# Substitutions in a nanobody against a DUF736 protein

Target, a DUF736 domain-containing protein from Alphaproteobacteria: MKIGTFTKTDDGTFTGRIATLNLTADLIFQPAGDKTNDKAPDFRVVSANTNAECGAGWHEMSRNNKPYISVKIDDPSFAYPIWAALTRDDSGELSLYWDRPKAKRNDPSDTADQGETL

Starting nanobody (VHH): QVQLVESGGGLVQAGGSLRLSCAASESISSLQFMGWFRQAPGPEREFVATIDLDDGILYYRNSVKGRFTISRDNAKNTVYLQMNNMKPEDTAVYYCAAARGGPYYYEDYFKYWGQGTQVTVSS

A model of the two together, with the target as the first chain:
Amino acid sequence: MKIGTFTKTDDGTFTGRIATLNLTADLIFQPAGDKTNDKAPDFRVVSANTNAECGAGWHEMSRNNKPYISVKIDDPSFAYPIWAALTRDDSGELSLYWDRPKAKRNDPSDTADQGETL
Amino acid sequence: QVQLVESGGGLVQAGGSLRLSCAASESISSLQFMGWFRQAPGPEREFVATIDLDDGILYYRNSVKGRFTISRDNAKNTVYLQMNNMKPEDTAVYYCAAARGGPYYYEDYFKYWGQGTQVTVSS
Repeated sequence: MKIGTFTKTDDGTFTGRIATLNLTADLIFQPAGDKTNDKAPDFRVVSANTNAECGAGWHEMSRNNKPYISVKIDDPSFAYPIWAALTRDDSGELSLYWDRPKAKRNDPSDTADQGETL
Repeated sequence: QVQLVESGGGLVQAGGSLRLSCAASESISSLQFMGWFRQAPGPEREFVATIDLDDGILYYRNSVKGRFTISRDNAKNTVYLQMNNMKPEDTAVYYCAAARGGPYYYEDYFKYWGQGTQVTVSS
């Protein structure tokens, strides 16, 4: 599902808003500078409301070679981190997508659980 | 390029167990997610189980939770799927998958794939 809309600025920053039933946040994806390793984020995710760093982003390519930004957002009030994808649709709009695994056609109750630790 | 090699598929009776293995060609600590998808007859590979390799969080499809266990061995660069109490509806080709980022549950976000291994559960 779409949980937010974003705009890219000339300096490579993204700004936008998440708006779900219980989550409303204005976010900034700031470029993180040069990577020290392959796993280092390309973006810091910052709350515009609190100025708190609340996540990270990475340039990624989908299986079909479509570019997107992989976004991790976390907060002490979350049971588990939110993983979402920032993608540009056919109209050119930048949208942040989050979803649970798709239910089977004949069993709509069969969704993913939240995470567990070993 | 990450290469993934699956093993452990086969035929099992309903209620039986199988263990799948997936060996990665490089350190799994360089990956964000690794796990298992399956394809029954149809166009889509459905999410089964994924491990977040940074924080150790395990994610399961609800229909397999309590029956299947995902685990890892960093020294062997290998991820395992222990499948217990198997049912005929678990019959599918099982694919190991890996990604350098999330999300963890759609095949579109996983760039690296194994060849698939057939799992058949007879009633």

The site comprised target strands carrying Trp58, Glu60, Tyr68, Ser70 and Trp83 to Ala85, and loops carrying Lys39, Arg63 and Asp99 to Ala103. Numbering runs sequentially along each chain, without an antibody scheme. Every structure and outcome here was computed, and none was measured. Each trial made two substitutions in the working design, the best binder up to that point, so outcomes belong to pairs.

## CDR2 and CDR3 at the target loops

In trial 1, the binder bearing D54S and Y105M was predicted to underperform the starting design. Binder Ser54 lost the salt bridge that aspartate had made to target Lys39. In CDR3, binder Tyr105 had lain along target Asp99 to Pro101 and hydrogen-bonded to the Asp99 backbone, whereas methionine kept only the Pro101 contact. Either loss could have mattered, and the pair was dropped.

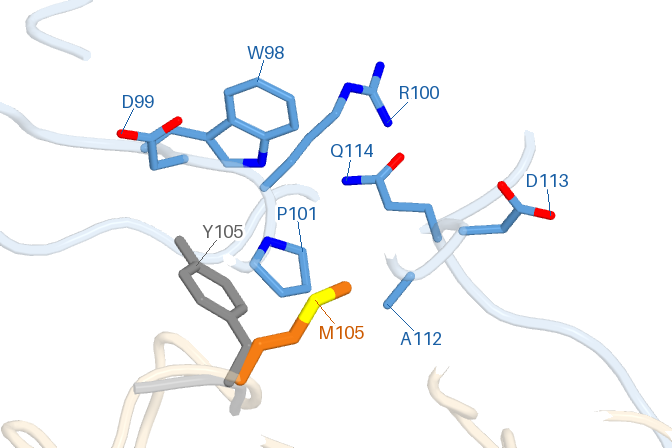
Y105M near target Trp98 to Pro101, with the old side chain gray, the new one orange and target residues blue. Only one of the repeated predictions is pictured each time, with dashes for its possible hydrogen bonds; the description keeps to bonds found in a majority of the models.

In trial 2, D52S with Y106S likely left complex formation unaffected in the model. Binder Asp52 had only grazed target Trp83, as binder Tyr106 had target Lys102, and neither serine found a lasting partner. There was apparently little to lose, and the starting sequence remained the working design.

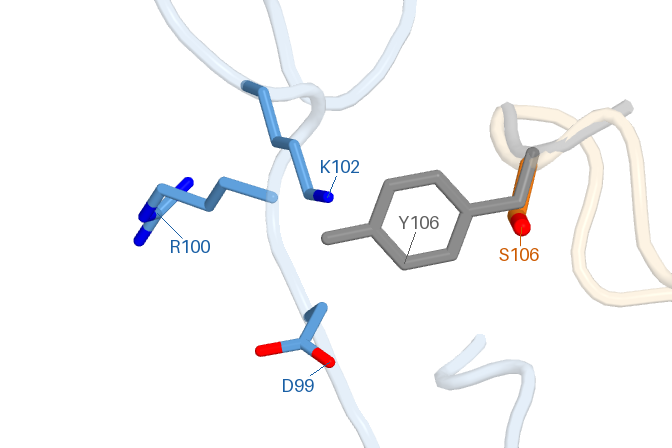
Y106S beside target Asp99, Arg100 and Lys102.

For trial 3, the model suggested that G101R with K111T left affinity higher than before. Binder Gly101 had scarcely reached target Glu60 and Ser70. Arginine hydrogen-bonded to the backbone of target Asp38 and Lys39 and rested against Lys39, Trp58 and Glu60, plausibly filling unused space with a long side chain tipped by hydrogen-bond donors. Binder position 111 stayed peripheral, near target Met61, while binder Leu31 lost its backbone bond to target Lys39. Both substitutions were carried forward.

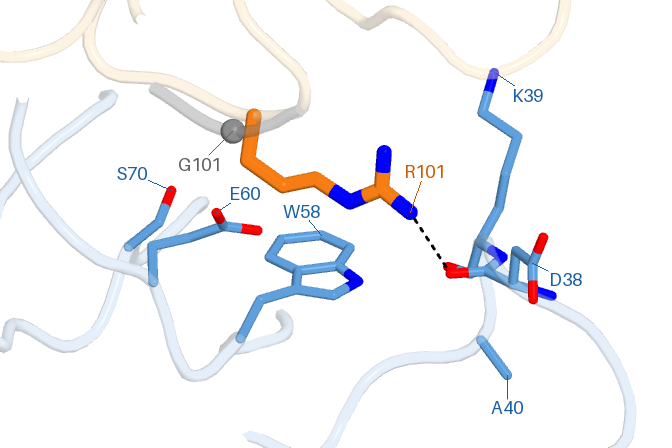
G101R among target Asp38, Lys39, Trp58, Glu60 and Ser70.

Trial 4 evaluated G56L with Y105H. This binder was predicted to bind far more weakly than the working design. Binder Tyr105 had by now bridged the backbones of target Trp83 and Asp99, and the shorter histidine kept only the Asp99 hydrogen bond. Binder Pro103 also left target Trp83, and binder Arg101 lost its bond to target Asp38. New packing between binder Leu56 and target Leu118 apparently did not compensate.

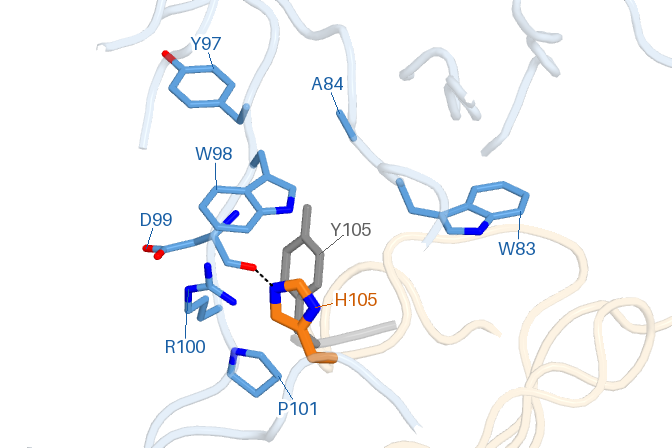
Y105H with target Trp83, Ala84 and Tyr97 to Pro101.

Trial 5 considered G56R with Y105K. Relative to the working design, computed affinity was greatly lowered. Neither new side chain held a contact, so the bonds and packing of binder Tyr105 went unreplaced. Flexible, charged lysine may have suited that surface poorly. Both this trial and the previous one also removed binder Gly56, whose backbone freedom could have mattered to CDR2.

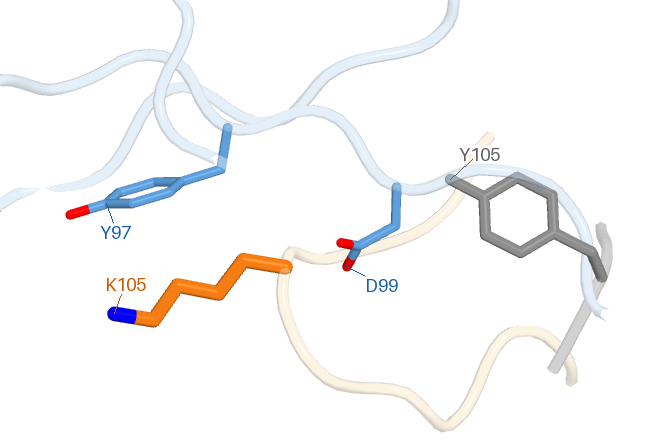
Y105K near target Tyr97 and Asp99, with the old binder laid onto the new pose.

## The strand face around target Tyr68 and Trp83

Under L31E and Y109R, in trial 6, predicted affinity went down sharply. Binder Leu31 had only brushed target Lys39, but binder Tyr109 had rested on target Tyr68 and Ala85. The variant could not be placed reliably, leaving its contacts unknown. Exchanging a ring for a charge on that largely nonpolar patch was one plausible cause.

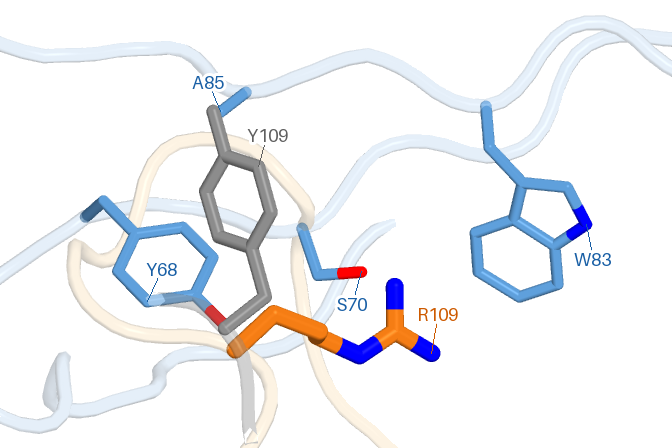
Y109R near target Tyr68, Ser70, Trp83 and Ala85, with the variant laid onto the earlier design's pose.

In trial 7, the binder bearing R101P and Y105A was predicted to underperform the working design by a wide margin. Binder Pro101 met target Trp83 and made a backbone bond to target Ser70, but lacked arginine's reach to target Asp38 and Lys39. Binder Ala105 held no contact. The pose shifted, with CDR1 gaining contacts even as binder Phe33 left target Trp83, which suggested that CDR3 had lost its anchoring.

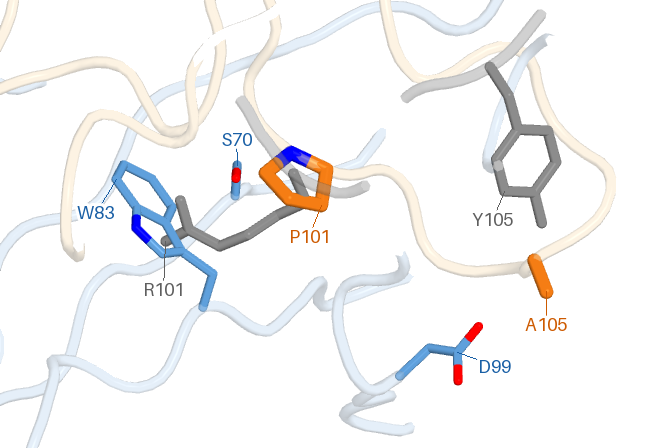
R101P and Y105A near target Ser70, Trp83 and Asp99, with the old binder laid onto the new pose.

In trial 8, F33I with L58Y likely disfavored complex formation, and the predicted loss was large. Binder Phe33 had lain against target Trp83, while binder Leu58 had paired backbones with target Glu116 and touched target Leu118. No dependable arrangement emerged for the variant. Branched isoleucine may have been a poor replacement for a flat ring against tryptophan, though the bulkier binder Tyr58 could also have been responsible.

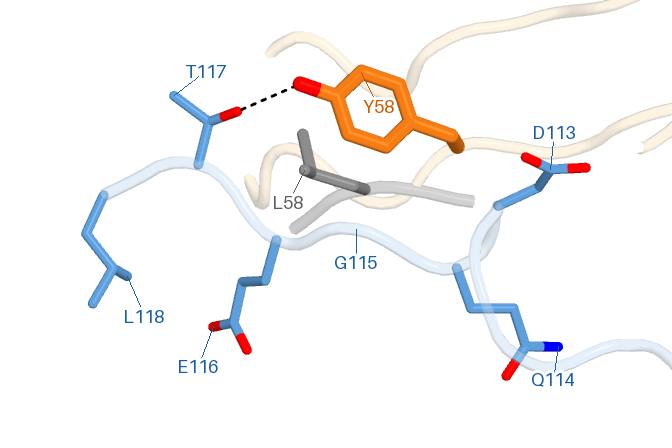
L58Y alongside target Asp113 to Leu118.

For trial 9, the model suggested that D55N with Y109N left affinity much lower than before. Binder position 55 lost only faint contacts with target Lys72 and Pro81. Binder Asn109 hydrogen-bonded to target Tyr68 but gave up tyrosine's packing there and on target Ala85, from which binder Pro103 also withdrew. Together with trial 6, this suggested that the patch needed broad cover that a polar bond could not replace.

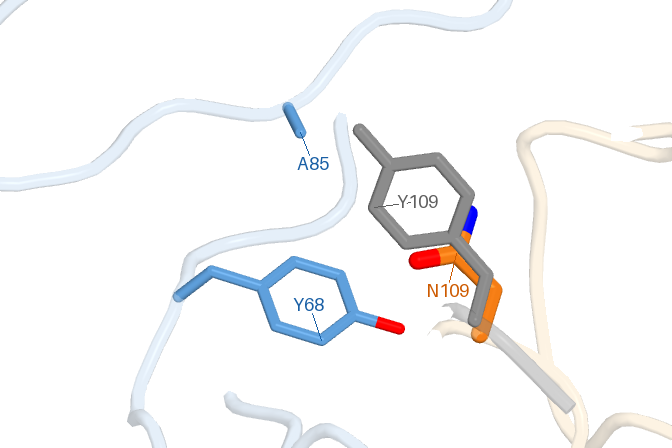
Y109N beside target Tyr68 and Ala85.

## CDR3 against target Asp99 to Pro101

Trial 10 evaluated D54S with Y105G. This binder was expected to bind far more weakly than the working design, and its position on the target was uncertain. The pair removed the binder carboxylate facing target Lys39 and the ring lying on target Trp98, Asp99 and Pro101. Glycine may also have loosened CDR3. Trial 1 had shared D54S but came from a different working design, so the comparison did not isolate either substitution.

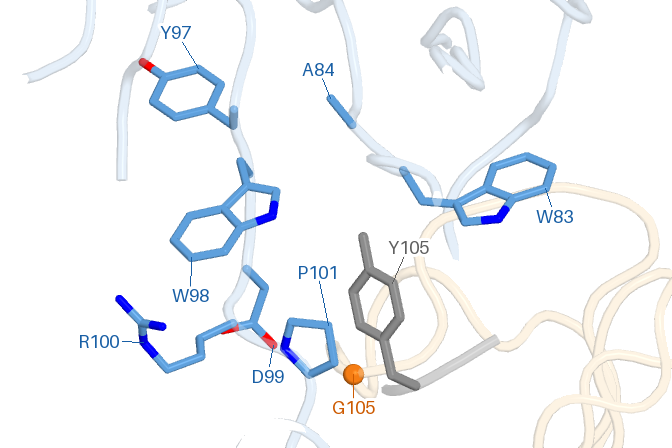
Y105G with target Trp83, Ala84 and Tyr97 to Pro101.

Trial 11 considered Y105N with F110Y. Relative to the working design, predicted affinity was raised. Binder Asn105 gave up tyrosine's bond to target Trp83 but bonded to the backbones of target Asp99 and Arg100, still touching target Pro101. The pose shifted: binder Tyr104 reached target Pro101, binder Arg101 met target Ser70, and binder Leu31 regained its backbone bond to target Lys39.

A compact amide that both donates and accepts hydrogen bonds plausibly suited this stretch of backbone. Binder position 110 only skimmed target Arg63 with either ring, although an indirect contribution remained possible. Both substitutions were carried forward.

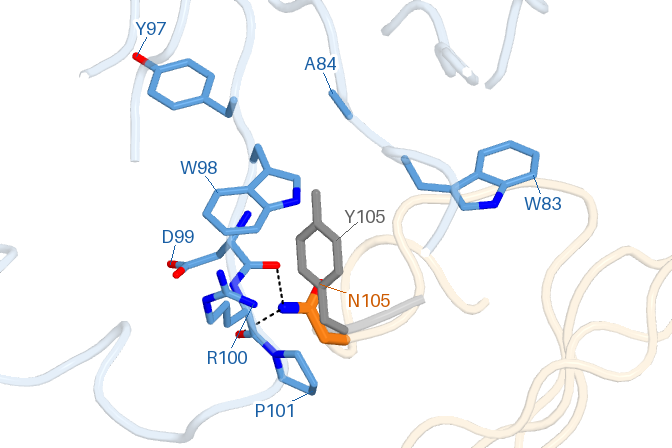
Y105N with target Trp83, Ala84 and Tyr97 to Pro101.

Under R100Y and Y104K, in trial 12, modelled affinity fell steeply. Binder Arg100 had formed a salt bridge with target Glu60, and binder Tyr104 had contacted target Trp83 and Pro101. The variant gave no trustworthy geometry, but removing a paired charge and putting a new one against two rings could both have been costly.

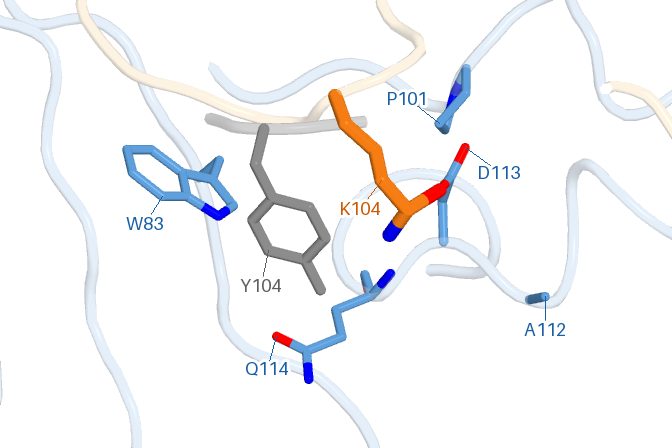
Y104K near target Trp83, Pro101 and Ala112 to Gln114.

## The edge at target Arg63

In trial 13, the binder bearing D108S and T111L was predicted to perform like the working design. Binder Ser108 kept the backbone pairing with target Arg63 and added hydrogen bonds to target Asp107 and Ser109. Binder Leu111 settled against target Arg63, which threonine had only grazed. Most added contacts involved the target's polar tail, whose possible mobility may have limited their worth. The pair was not kept.

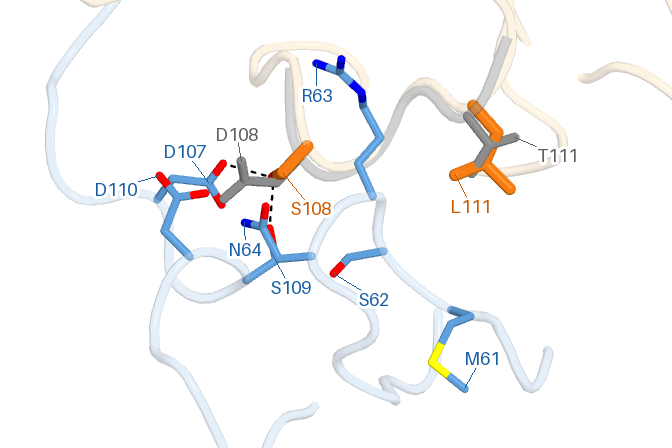
D108S and T111L near target Met61 to Asn64, Asp107 and Ser109.

In trial 14, D108N with T111Y likely disfavored complex formation, by a large computed margin. Binder Asn108 preserved the backbone pairing with target Arg63, and binder Tyr111 made only glancing contacts with target Met61 to Arg63 and Asn65. Binder Arg101 lost its packing on target Ser70. These small changes did not explain the size of the drop.

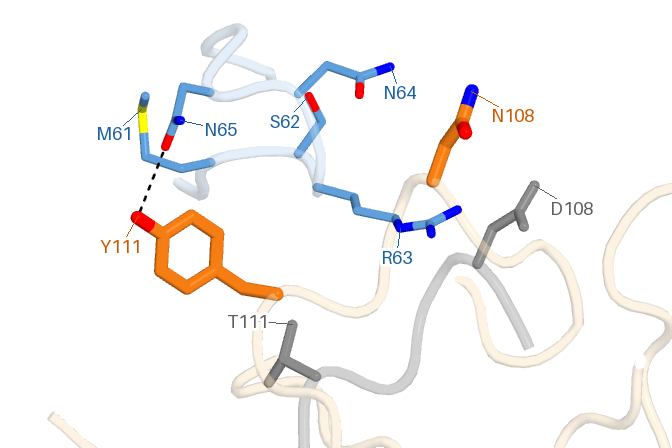
D108N and T111Y beside target Met61 to Asn65.

## CDR3 from target Glu60 to Pro101

For trial 15, the model suggested that R100P with N105D left affinity far lower than before. Binder Pro100 could not keep the salt bridge to target Glu60. Binder Asp105 lost asparagine's bonds to the target backbone, and in the shifted pose binder Tyr106 parted from target Asp99. Aspartate lacks the amide donor and may have been repelled by that same Asp99, while proline may have distorted the loop.

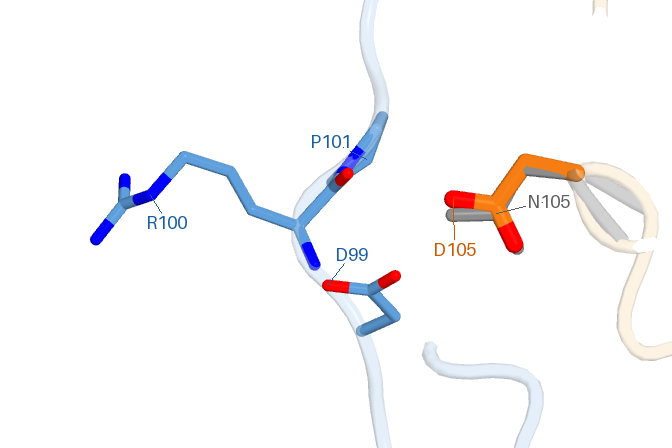
N105D near target Asp99 to Pro101, with the old binder laid onto the new pose.

Trial 16 evaluated P103S with N105L. This binder was predicted to bind much more weakly than the working design, and no reliable complex was obtained. Binder Pro103 had sat on target Ala84 and Ala85, and serine would offer less rigidity and less nonpolar surface. Binder Leu105, though close to asparagine in size, had no side-chain group to bond with the target backbone.

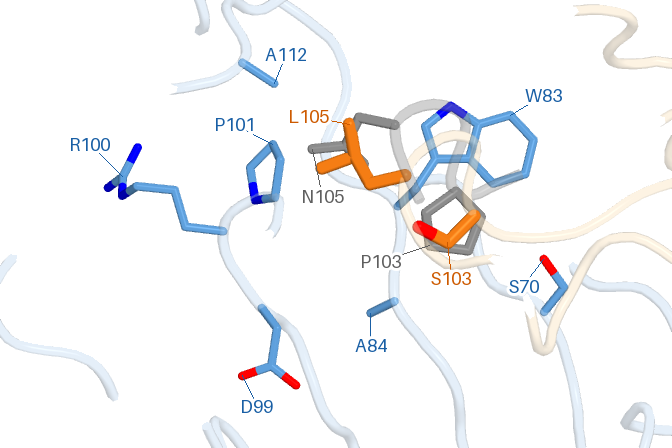
P103S and N105L among target Ser70, Trp83, Ala84 and Asp99 to Pro101.

## The whole interface

The best design came from trial 11 and carried G101R, Y105N, F110Y and K111T. It was predicted to bind far better than the start, with a confidently modelled interface.

Final sequence: QVQLVESGGGLVQAGGSLRLSCAASESISSLQFMGWFRQAPGPEREFVATIDLDDGILYYRNSVKGRFTISRDNAKNTVYLQMNNMKPEDTAVYYCAAARRGPYNYEDYYTYWGQGTQVTVSS

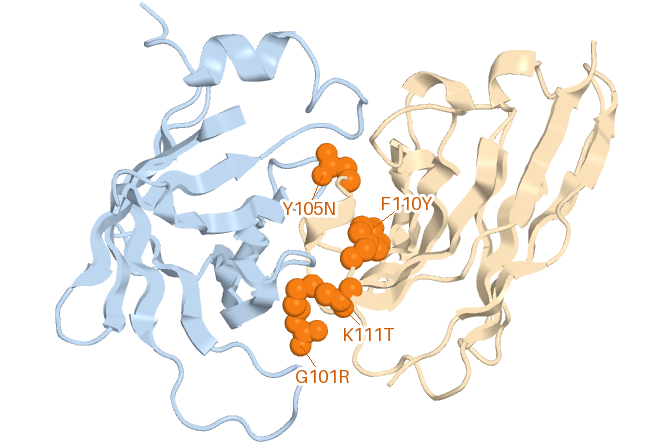
The final complex, with the target pale blue, the binder pale orange and side chains that differ from the start as orange spheres.

The predictions favored an interface carried by CDR3. At binder position 101 they favored a long hydrogen-bond donor, arginine, reaching the backbone of target Asp38 and Lys39. At binder position 105 they favored a neutral amide facing the backbone of target Asp99 and Arg100, with tyrosine a workable alternative. The favored design also retained binder Phe33 and Tyr104 on target Trp83, binder Pro103 on target Ala84 and Ala85, and binder Tyr109 on target Tyr68. Around these rings, binder Asp54, Arg100 and Glu107 paired with target Lys39, Glu60 and Arg63, respectively.

Although no substitution was tested alone, the predictions argued against trading those rings for polar or charged groups, breaking the salt bridges of binder Asp54 or Arg100, putting proline at binder position 100 or 101, or enlarging binder Gly56. At binder position 105, they disfavored every pair that introduced histidine or a charged, aliphatic or very small residue.